# Mutating an antibody Fv against a DNA repair methyltransferase

The starting design is an antibody Fv whose heavy and light chains both contact the target, a methylated-DNA--[protein]-cysteine S-methyltransferase from the Patescibacteria group, possibly a single domain of it. All structures and binding outcomes here are computed predictions, not laboratory measurements.

Target: MTSFQKRVYEVVKKIPRGKVLTYKEIAQKIGSPNSARAVGSALNKNYNSKIPCHRVIRSDGKIGKYNRGSKKKINLLKKEGAF

Starting design: VH: EVQLVESGGGLIQPGGSLRLSCAASGLTFSEEPMSWVRQAPGKGLEWVSVIGTGGNTFYADSVKGRFTISRDNSKNTLYLQMNSLRAEDTAVYYCARLPPEYMSWGQGTLVTVSS VL: DIQMTQSPSSLSASVGDRVTITCQASQDIDDLLNWYQQKPGKAPKLLIYDADKLHTGVPSRFSGSGSGTDFTFTISSLQPEDIATYYCQQDLQISRTFGQGTRLEIK

Co-folded model of the target and the binder:
């Protein structure tokens, strides 16, 4: 696991139920503001269920990719009350 | 029984501002995402905005930058601040809890934007 | 945004008829599609969610099917109280767009 991946996961694991952040916001919080695509790649590689990667969406409000499929991502977010 | 009651509609000139309210009862309001949906006279339904339980807000492209959704959980009230109103914003505005578990709509409040 | 196109825009049918309305999404939405009924002067009412699941208290004459981009809503035996406009709505994206509606009348 790269240091970039570790920084991403540390921010993401703090996102509470019912809230989301954007890939761009994650990139800004880790000090790499132009790295939104790399943030997405790091989240797609995550298999640790304690890291809520489904709580990260696109800045245009679209769901974005999820390694378990877009339907599962949207359903998790709805169940959590994010929207 | 869930009840949603909208208020604040009326006649306003283009460029004006208006604030809609939705009083909610019969639910744990703070645990529910809440939405605005509008319907122009004689037209179909158009999703406008949603606010999540964590406070994230989302808007239709047609209203971004002009409308602001907010909530006051201590008052069980949802709001829609509408600025820079245009004729095409004329509609009945519904407060709604969208699907699937507890589908509830208010009866709507009419906003008319006309010179 | 995902565009939802309903067909037909209006129809007339007799009591007891089977009525079919279709909805097409501009992209794959899996089974995340809802159907609403709106009677004149009233707020919409959810009938079907996730393409084929009846909402609580909805009569069994209502049904839905489909996945991907093509969806069908059916009333198996039309009743007088089913006069309404029917809307489909995608539920995959946060911007939950509706179809333009299908107005159903009794002959």
């Amino acid at each position: 696991m790269t240091s970039f991946q570790k920084r991403v996961y540390e921010v993401v694991k703090k996102i509470p139920r019912g809230k989301v952040l954007t890939y761009k916001e994650i990139a800004q919080k880790i000090g790499s503001p132009n790295s939104a695509r790399a943030v997405g790649s790091a989240l797609n590689k995550n298999y640790n269920s304690k890291i809520p990667c489904h709580r990260v969406i696109r800045s245009d409000g679209k769901i974005g990719k999820y390694n378990r499929g877009s339907k599962k991502k949207i359903n998790l977010l709805k169940k959590e009350g994010a929207f | 029984e869930v009840q949603l009651v909208e208020s604040g509609g009326g006649l306003i000139q283009p460029g004006g501002s208006l604030r809609l309210s939705c009083a909610a009862s019969g639910l744990t309001f703070s645990e529910e995402p809440m939405s605005w949906v509008r319907q122009a006279p004689g037209k179909g339904l158009e999703w406008v905005s949603v606010i999540g339980t964590g406070g994230n807000t989302f808007y239709a492209d047609s209203v971004k930058g002009r409308f602001t959704i907010s909530r006051d959980n201590s008052k069980n009230t949802l709001y829609l601040q509408m600025n820079s109103l245009r004729a095409e914003d004329t509609a009945v505005y519904y407060c709604a809890r969208l699907p699937p578990e507890y589908m509830s709509w208010g009866q709507g409040t009419l906003v008319t934007v006309s010179s | 945004d995902i565009q939802m196109t309903q067909s037909p825009s209006s129809l007339s049918a007799s009591v007891g008829d089977r009525v079919t309305i279709t909805c097409q999404a501009s992209q794959d939405i899996d089974d995340l599609l809802n159907w609403y009924q709106q009677k004149p002067g009233k707020a919409p009412k959810l009938l079907i969610y996730d393409a084929d699941k009846l909402h609580t208290g909805v009569p069994s004459r209502f049904s839905g099917s489909g996945s991907g981009t093509d969806f069908t809503f059916t009333i198996s035996s039309l009743q007088p109280e089913d006069i309404a406009t029917y809307y489909c709505q995608q539920d995959l994206q946060i911007s939950r767009t509706f179809g333009q509606g299908t107005r159903l009348e009794i002959k």

Numbering runs sequentially along each chain rather than by an antibody scheme. Binder residues are labelled heavy or light, and unlabelled residues belong to the target.

Heavy P33, V50 and F58 and light I94 and R96 gather around the target's last residue, F83. CDR-H2 hydrogen-bonds to the loop backbone at G18, V20 and G81. The light chain also meets a helix, where light D31 and D91 form salt bridges with K71 and K78, respectively.

Each trial is compared with the baseline, the best design up to that point.

## 1. Heavy N56S

Heavy N56S, in CDR-H2, ranks far lower than the starting design. Asparagine both hydrogen-bonds to the V20 backbone and rests against that residue. Serine keeps the bond but loses the packing, and heavy F58 contacts V20 instead. The shorter side chain probably fills this site less well.

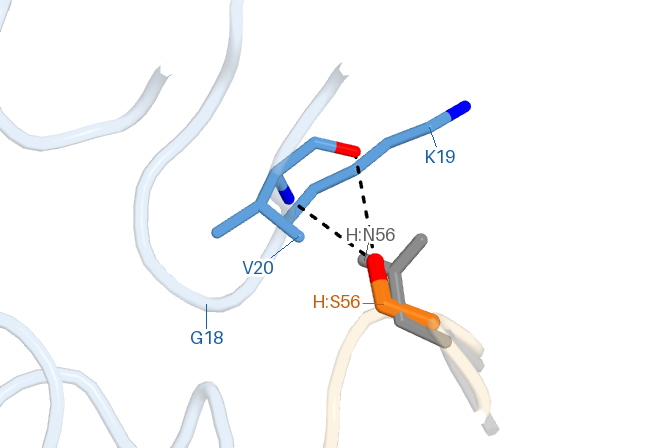
Heavy N56S beside G18, K19 and V20, with the old side chain gray, the new one orange and target residues blue. Only one of the repeated predictions is pictured each time, with dashes for its possible hydrogen bonds; the description keeps to bonds found in a majority of the models.

## 2. Heavy G54K + light R96H

Predicted affinity increases with heavy G54K + light R96H, and the pair becomes the baseline. In CDR-H2, glycine's backbone bond to G18 gives way to a lysine that lies along G18 and K19 and bonds to K19 through its backbone. Nearby heavy N56 adds contact with K19 and hydrogen bonds to the G18 and A82 backbones. In CDR-L3, histidine gives up arginine's packing and hydrogen bond with F83 and only grazes K78. The closer CDR-H2 fit is a plausible cause, but neither mutation is tested alone.

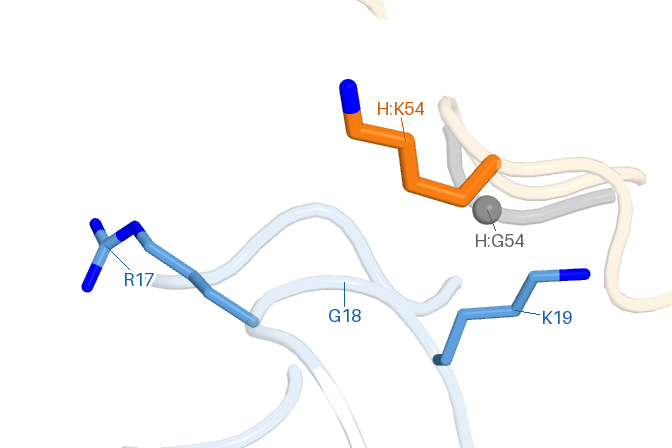
Heavy G54K next to R17, G18 and K19.

## 3. Heavy G52Y + light D31F + light L32E

The combination heavy G52Y + light D31F + light L32E is a much poorer predicted binder, and it cannot be placed reliably on the target. Heavy G52, in CDR-H2, sits at the edge of G81, A82 and F83, where a tyrosine may lack room. The CDR-L1 mutations remove the acid that pairs with K71 and the leucine that lies against it. Any of these could contribute.

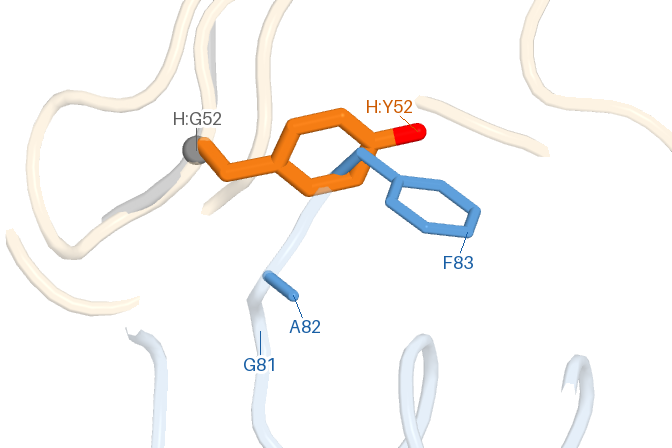
Heavy G52Y near G81, A82 and F83, with the variant overlaid on the earlier design's pose.

## 4. Heavy K54T + light D91E + light L92V

Heavy K54T + light D91E + light L92V underperforms badly in silico. Threonine keeps the lysine's contacts and adds a bond to the G18 backbone, but heavy N56 loses its K19 contact and V20 hydrogen bond. In CDR-L3, glutamate retains the K78 salt bridge without the backbone bond, while valine leaves S70 and merely brushes I63 and I74. Light L32 gains contact with I74. The losses span both chains and cannot be assigned to one mutation.

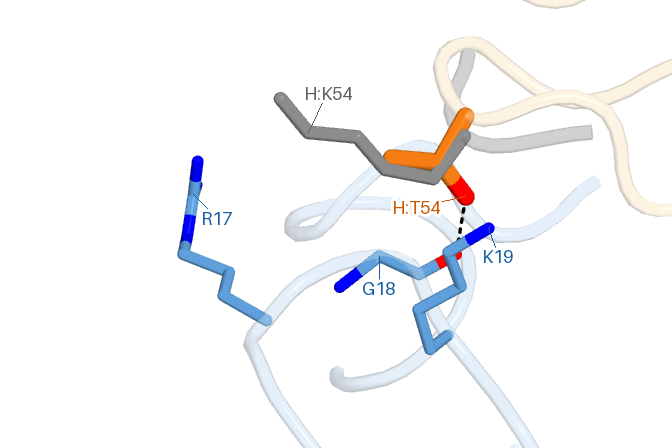
Heavy K54T alongside R17, G18 and K19.

## 5. Heavy P99N

With heavy P99N, predicted affinity decreases sharply. Neither residue at this CDR-H3 position touches the target consistently, so contacts do not explain the result. Proline restricts the backbone, and replacing it may alter the loop's shape.

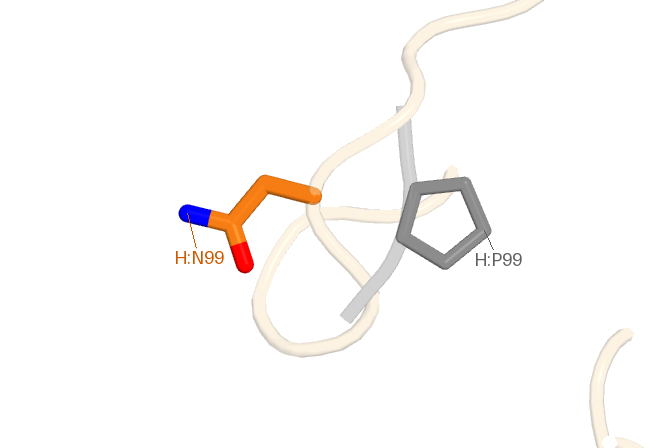
Heavy P99N, with no target residue close enough to draw.

## 6. Heavy P33V

Heavy P33V, in CDR-H1, ranks lower. Valine meets G81 and F83 just as proline does, but heavy V50 loses contact with F83. The proline ring may help arrange the nonpolar surface around that phenylalanine.

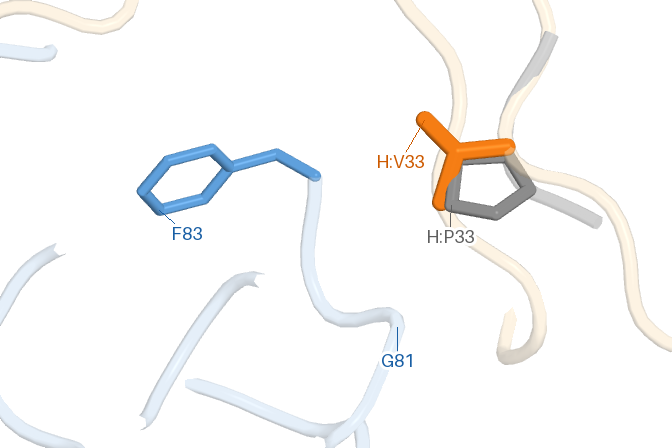
Heavy P33V beside G81 and F83.

## 7. Light I94T

Light I94T makes a far poorer predicted binder. This CDR-L3 isoleucine nestles against I63 and F83. Threonine keeps F83 and both touches and hydrogen-bonds to G61, but loses I63. The heavy K54 bond to K19 and the light L92 contact with S70 also disappear. A new polar bond apparently cannot replace the hydrophobic fit.

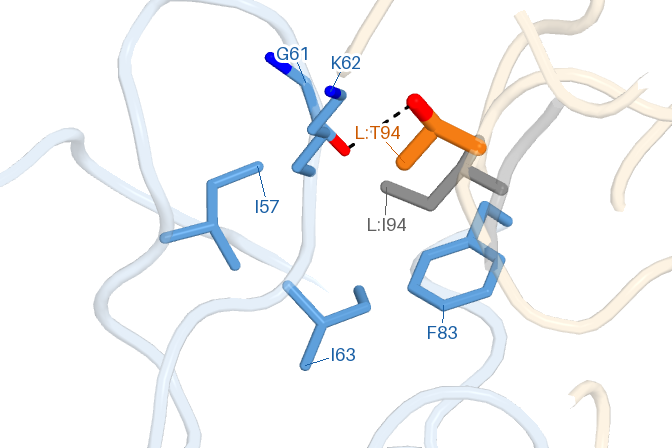
Light I94T among I57, G61, K62, I63 and F83.

## 8. Heavy F58Y

Predicted affinity falls steeply with heavy F58Y, in CDR-H2. Phenylalanine lies against I57 and F83, whereas tyrosine retains only F83. Heavy N56 also loses its packing with K19 and V20 and its bond to V20. The added hydroxyl seems to suit this nonpolar site poorly and to disturb the neighbouring contacts.

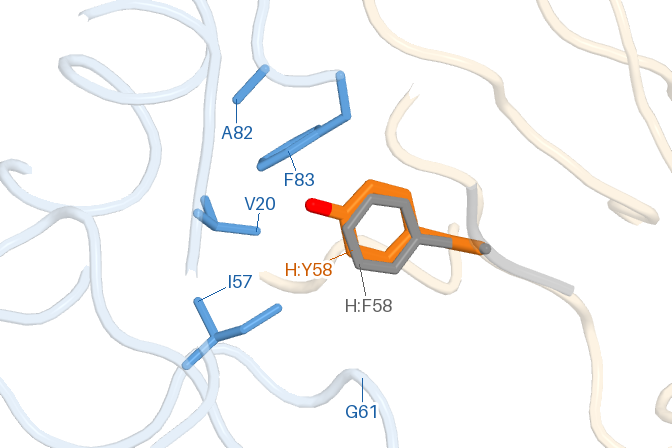
Heavy F58Y with V20, I57, G61, A82 and F83.

## 9. Light L32I

Light L32I, in CDR-L1, ranks far below the baseline. Both isomers contact K71, so the contacts leave the drop unexplained. Isoleucine branches closer to the backbone, which may fit this loop less well.

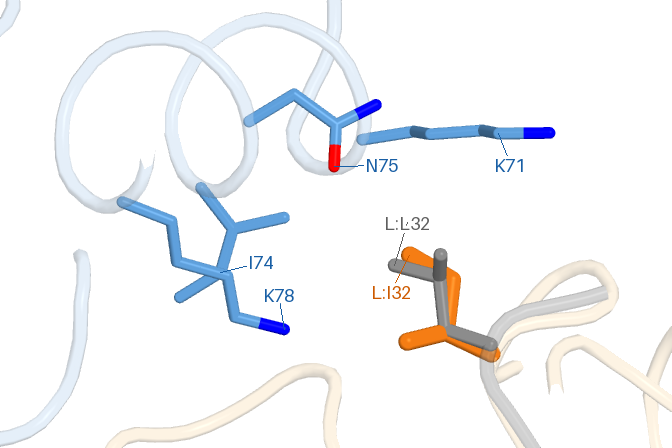
Light L32I facing K71, I74, N75 and K78.

## 10. Heavy F58Y + light D91S

Heavy F58Y + light D91S strongly underperforms in silico and yields no dependable binding pose. Serine removes the charge that pairs with K78. Tyrosine alone is already unfavorable but still gives a defined pose, which suggests that light D91 helps anchor the complex.

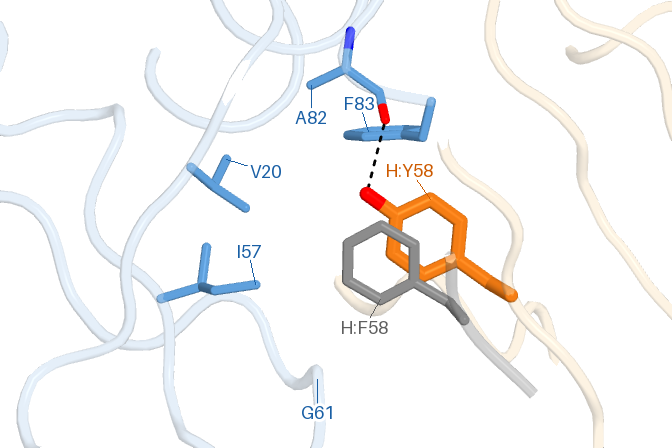
Heavy F58Y amid V20, I57, G61, A82 and F83.

## 11. Heavy F58D

Heavy F58D ranks far lower, and its position on the target is uncertain. A short, charged side chain replaces the ring that contacts I57 and F83. Burying a carboxylate there would be costly, consistent with a preference for nonpolar residues.

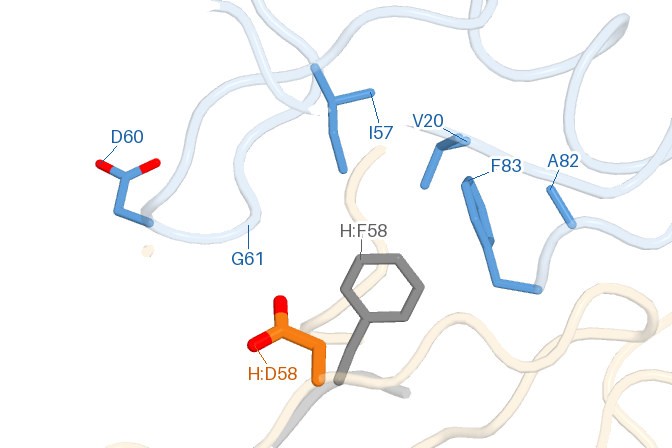
Heavy F58D near V20, I57, D60, G61, A82 and F83, with the variant superposed on the earlier design's pose.

## 12. Heavy F58L

Heavy F58L is a better predicted binder and is carried forward. Leucine preserves the I57 and F83 contacts and adds G61, while heavy N56 gains contact with F83. Taken with the tyrosine and aspartate results, this suggests that the site favors a purely hydrophobic side chain, which need not be aromatic.

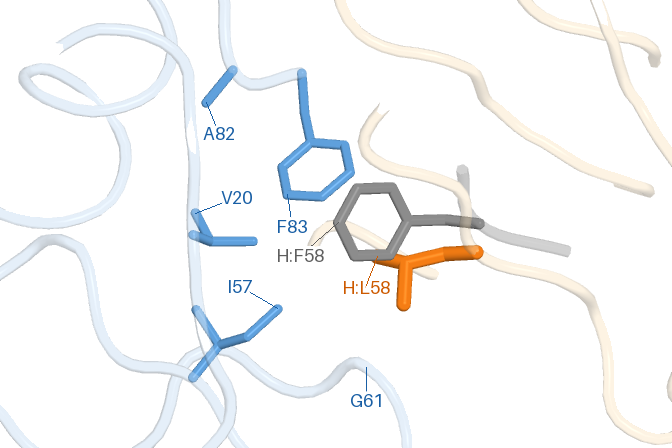
Heavy F58L surrounded by V20, I57, G61, A82 and F83.

## 13. Heavy T53I

Heavy T53I, in CDR-H2, leaves predicted affinity about the same, and the baseline keeps threonine. Isoleucine loses the side-chain hydrogen bond to G81 but maintains the packing and the bond between backbones. The hydroxyl therefore appears dispensable.

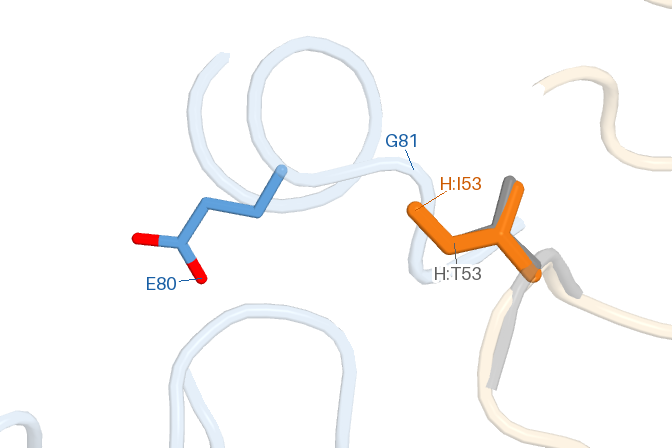
Heavy T53I next to E80 and G81.

## 14. Heavy V50F + heavy L58Y + light D91N

Heavy V50F + heavy L58Y + light D91N ranks much lower, with no reliable placement on the target. Both CDR-H2 mutations enlarge residues that contact F83 and may crowd it, while asparagine removes the charge opposite K78. The result agrees with earlier trials at heavy 58 and light 91, but does not isolate any mutation.

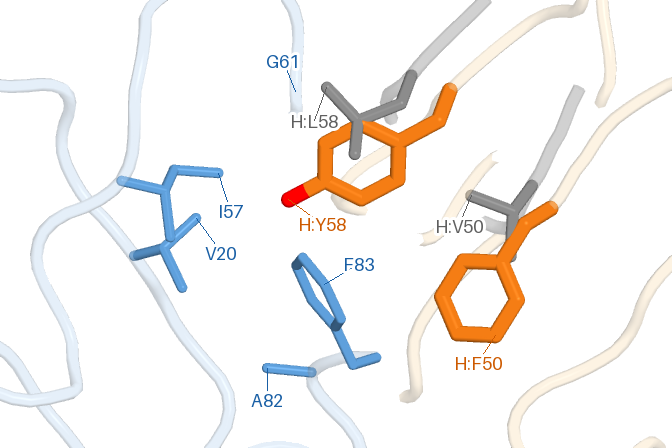
Heavy L58Y and heavy V50F near V20, I57, G61, A82 and F83.

## 15. Heavy P99N + heavy M103Q + light H96R

Heavy P99N + heavy M103Q + light H96R outperforms the baseline in silico and replaces it. Light H96 has no persistent target contact, whereas the restored arginine hydrogen-bonds to the F83 backbone, despite lying near the like-charged K78. Heavy L58 loses contact with F83. The CDR-H3 positions make no consistent contact before or after.

Heavy P99N alone is strongly unfavorable on an earlier baseline, so its effect is either offset here or dependent on context. The arginine's bond is a plausible source of the gain, though it is not tested separately.

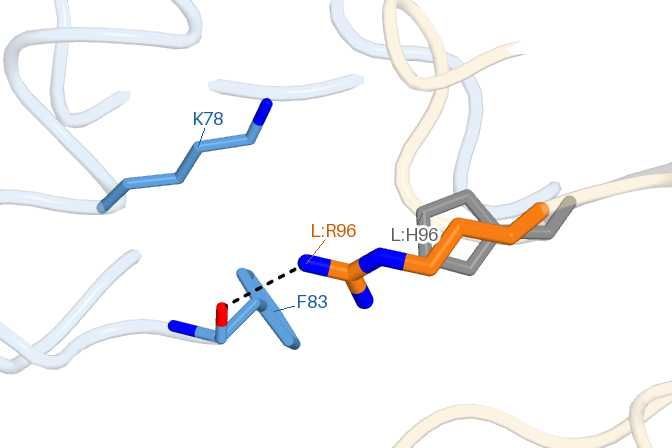
Light H96R beside K78 and F83.

## The final design

The design from trial 15 is the best overall. It ranks far higher than the start, and its interface is predicted with confidence. It carries heavy G54K + F58L + P99N + M103Q, with the light chain back at its starting sequence.

Final design: VH: EVQLVESGGGLIQPGGSLRLSCAASGLTFSEEPMSWVRQAPGKGLEWVSVIGTKGNTLYADSVKGRFTISRDNSKNTLYLQMNSLRAEDTAVYYCARLNPEYQSWGQGTLVTVSS VL: DIQMTQSPSSLSASVGDRVTITCQASQDIDDLLNWYQQKPGKAPKLLIYDADKLHTGVPSRFSGSGSGTDFTFTISSLQPEDIATYYCQQDLQISRTFGQGTRLEIK

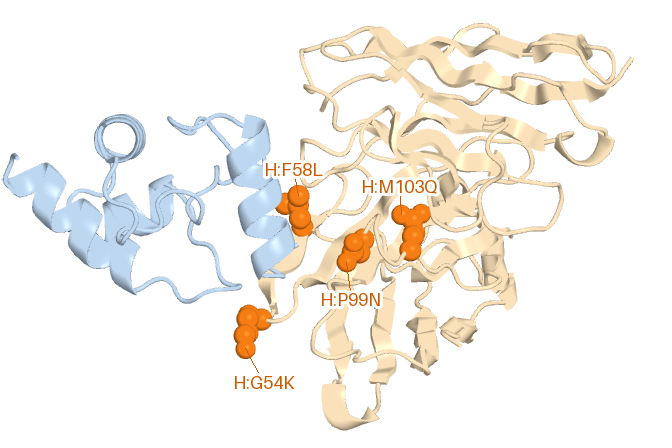
The whole final complex, with the target pale blue, the binder pale orange and side chains that differ from the start as orange spheres.

## What the predictions favor

The predictions favor a nonpolar surface around F83, I63 and G61, with proline at heavy 33, leucine at heavy 58 and isoleucine at light 94. Heavy V50 completes this surface, and light R96 bonds to the F83 backbone.

Along G18 to V20, they favor asparagine at heavy 56, which combines packing with hydrogen bonds to the target backbone. Lysine at heavy 54 fits alongside it, although its own contribution is not isolated. Heavy 53 accepts threonine or isoleucine against G81.

At the helix, the best design keeps aspartates at light 31 and 91 opposite K71 and K78, and leucine at light 32 is preferred to isoleucine.

The predictions argue against polar or charged groups at heavy 58, threonine at light 94 and shortening heavy 56 to serine. Large rings at heavy 50 or 52 and loss of either aspartate also look risky, though these occur only in combinations.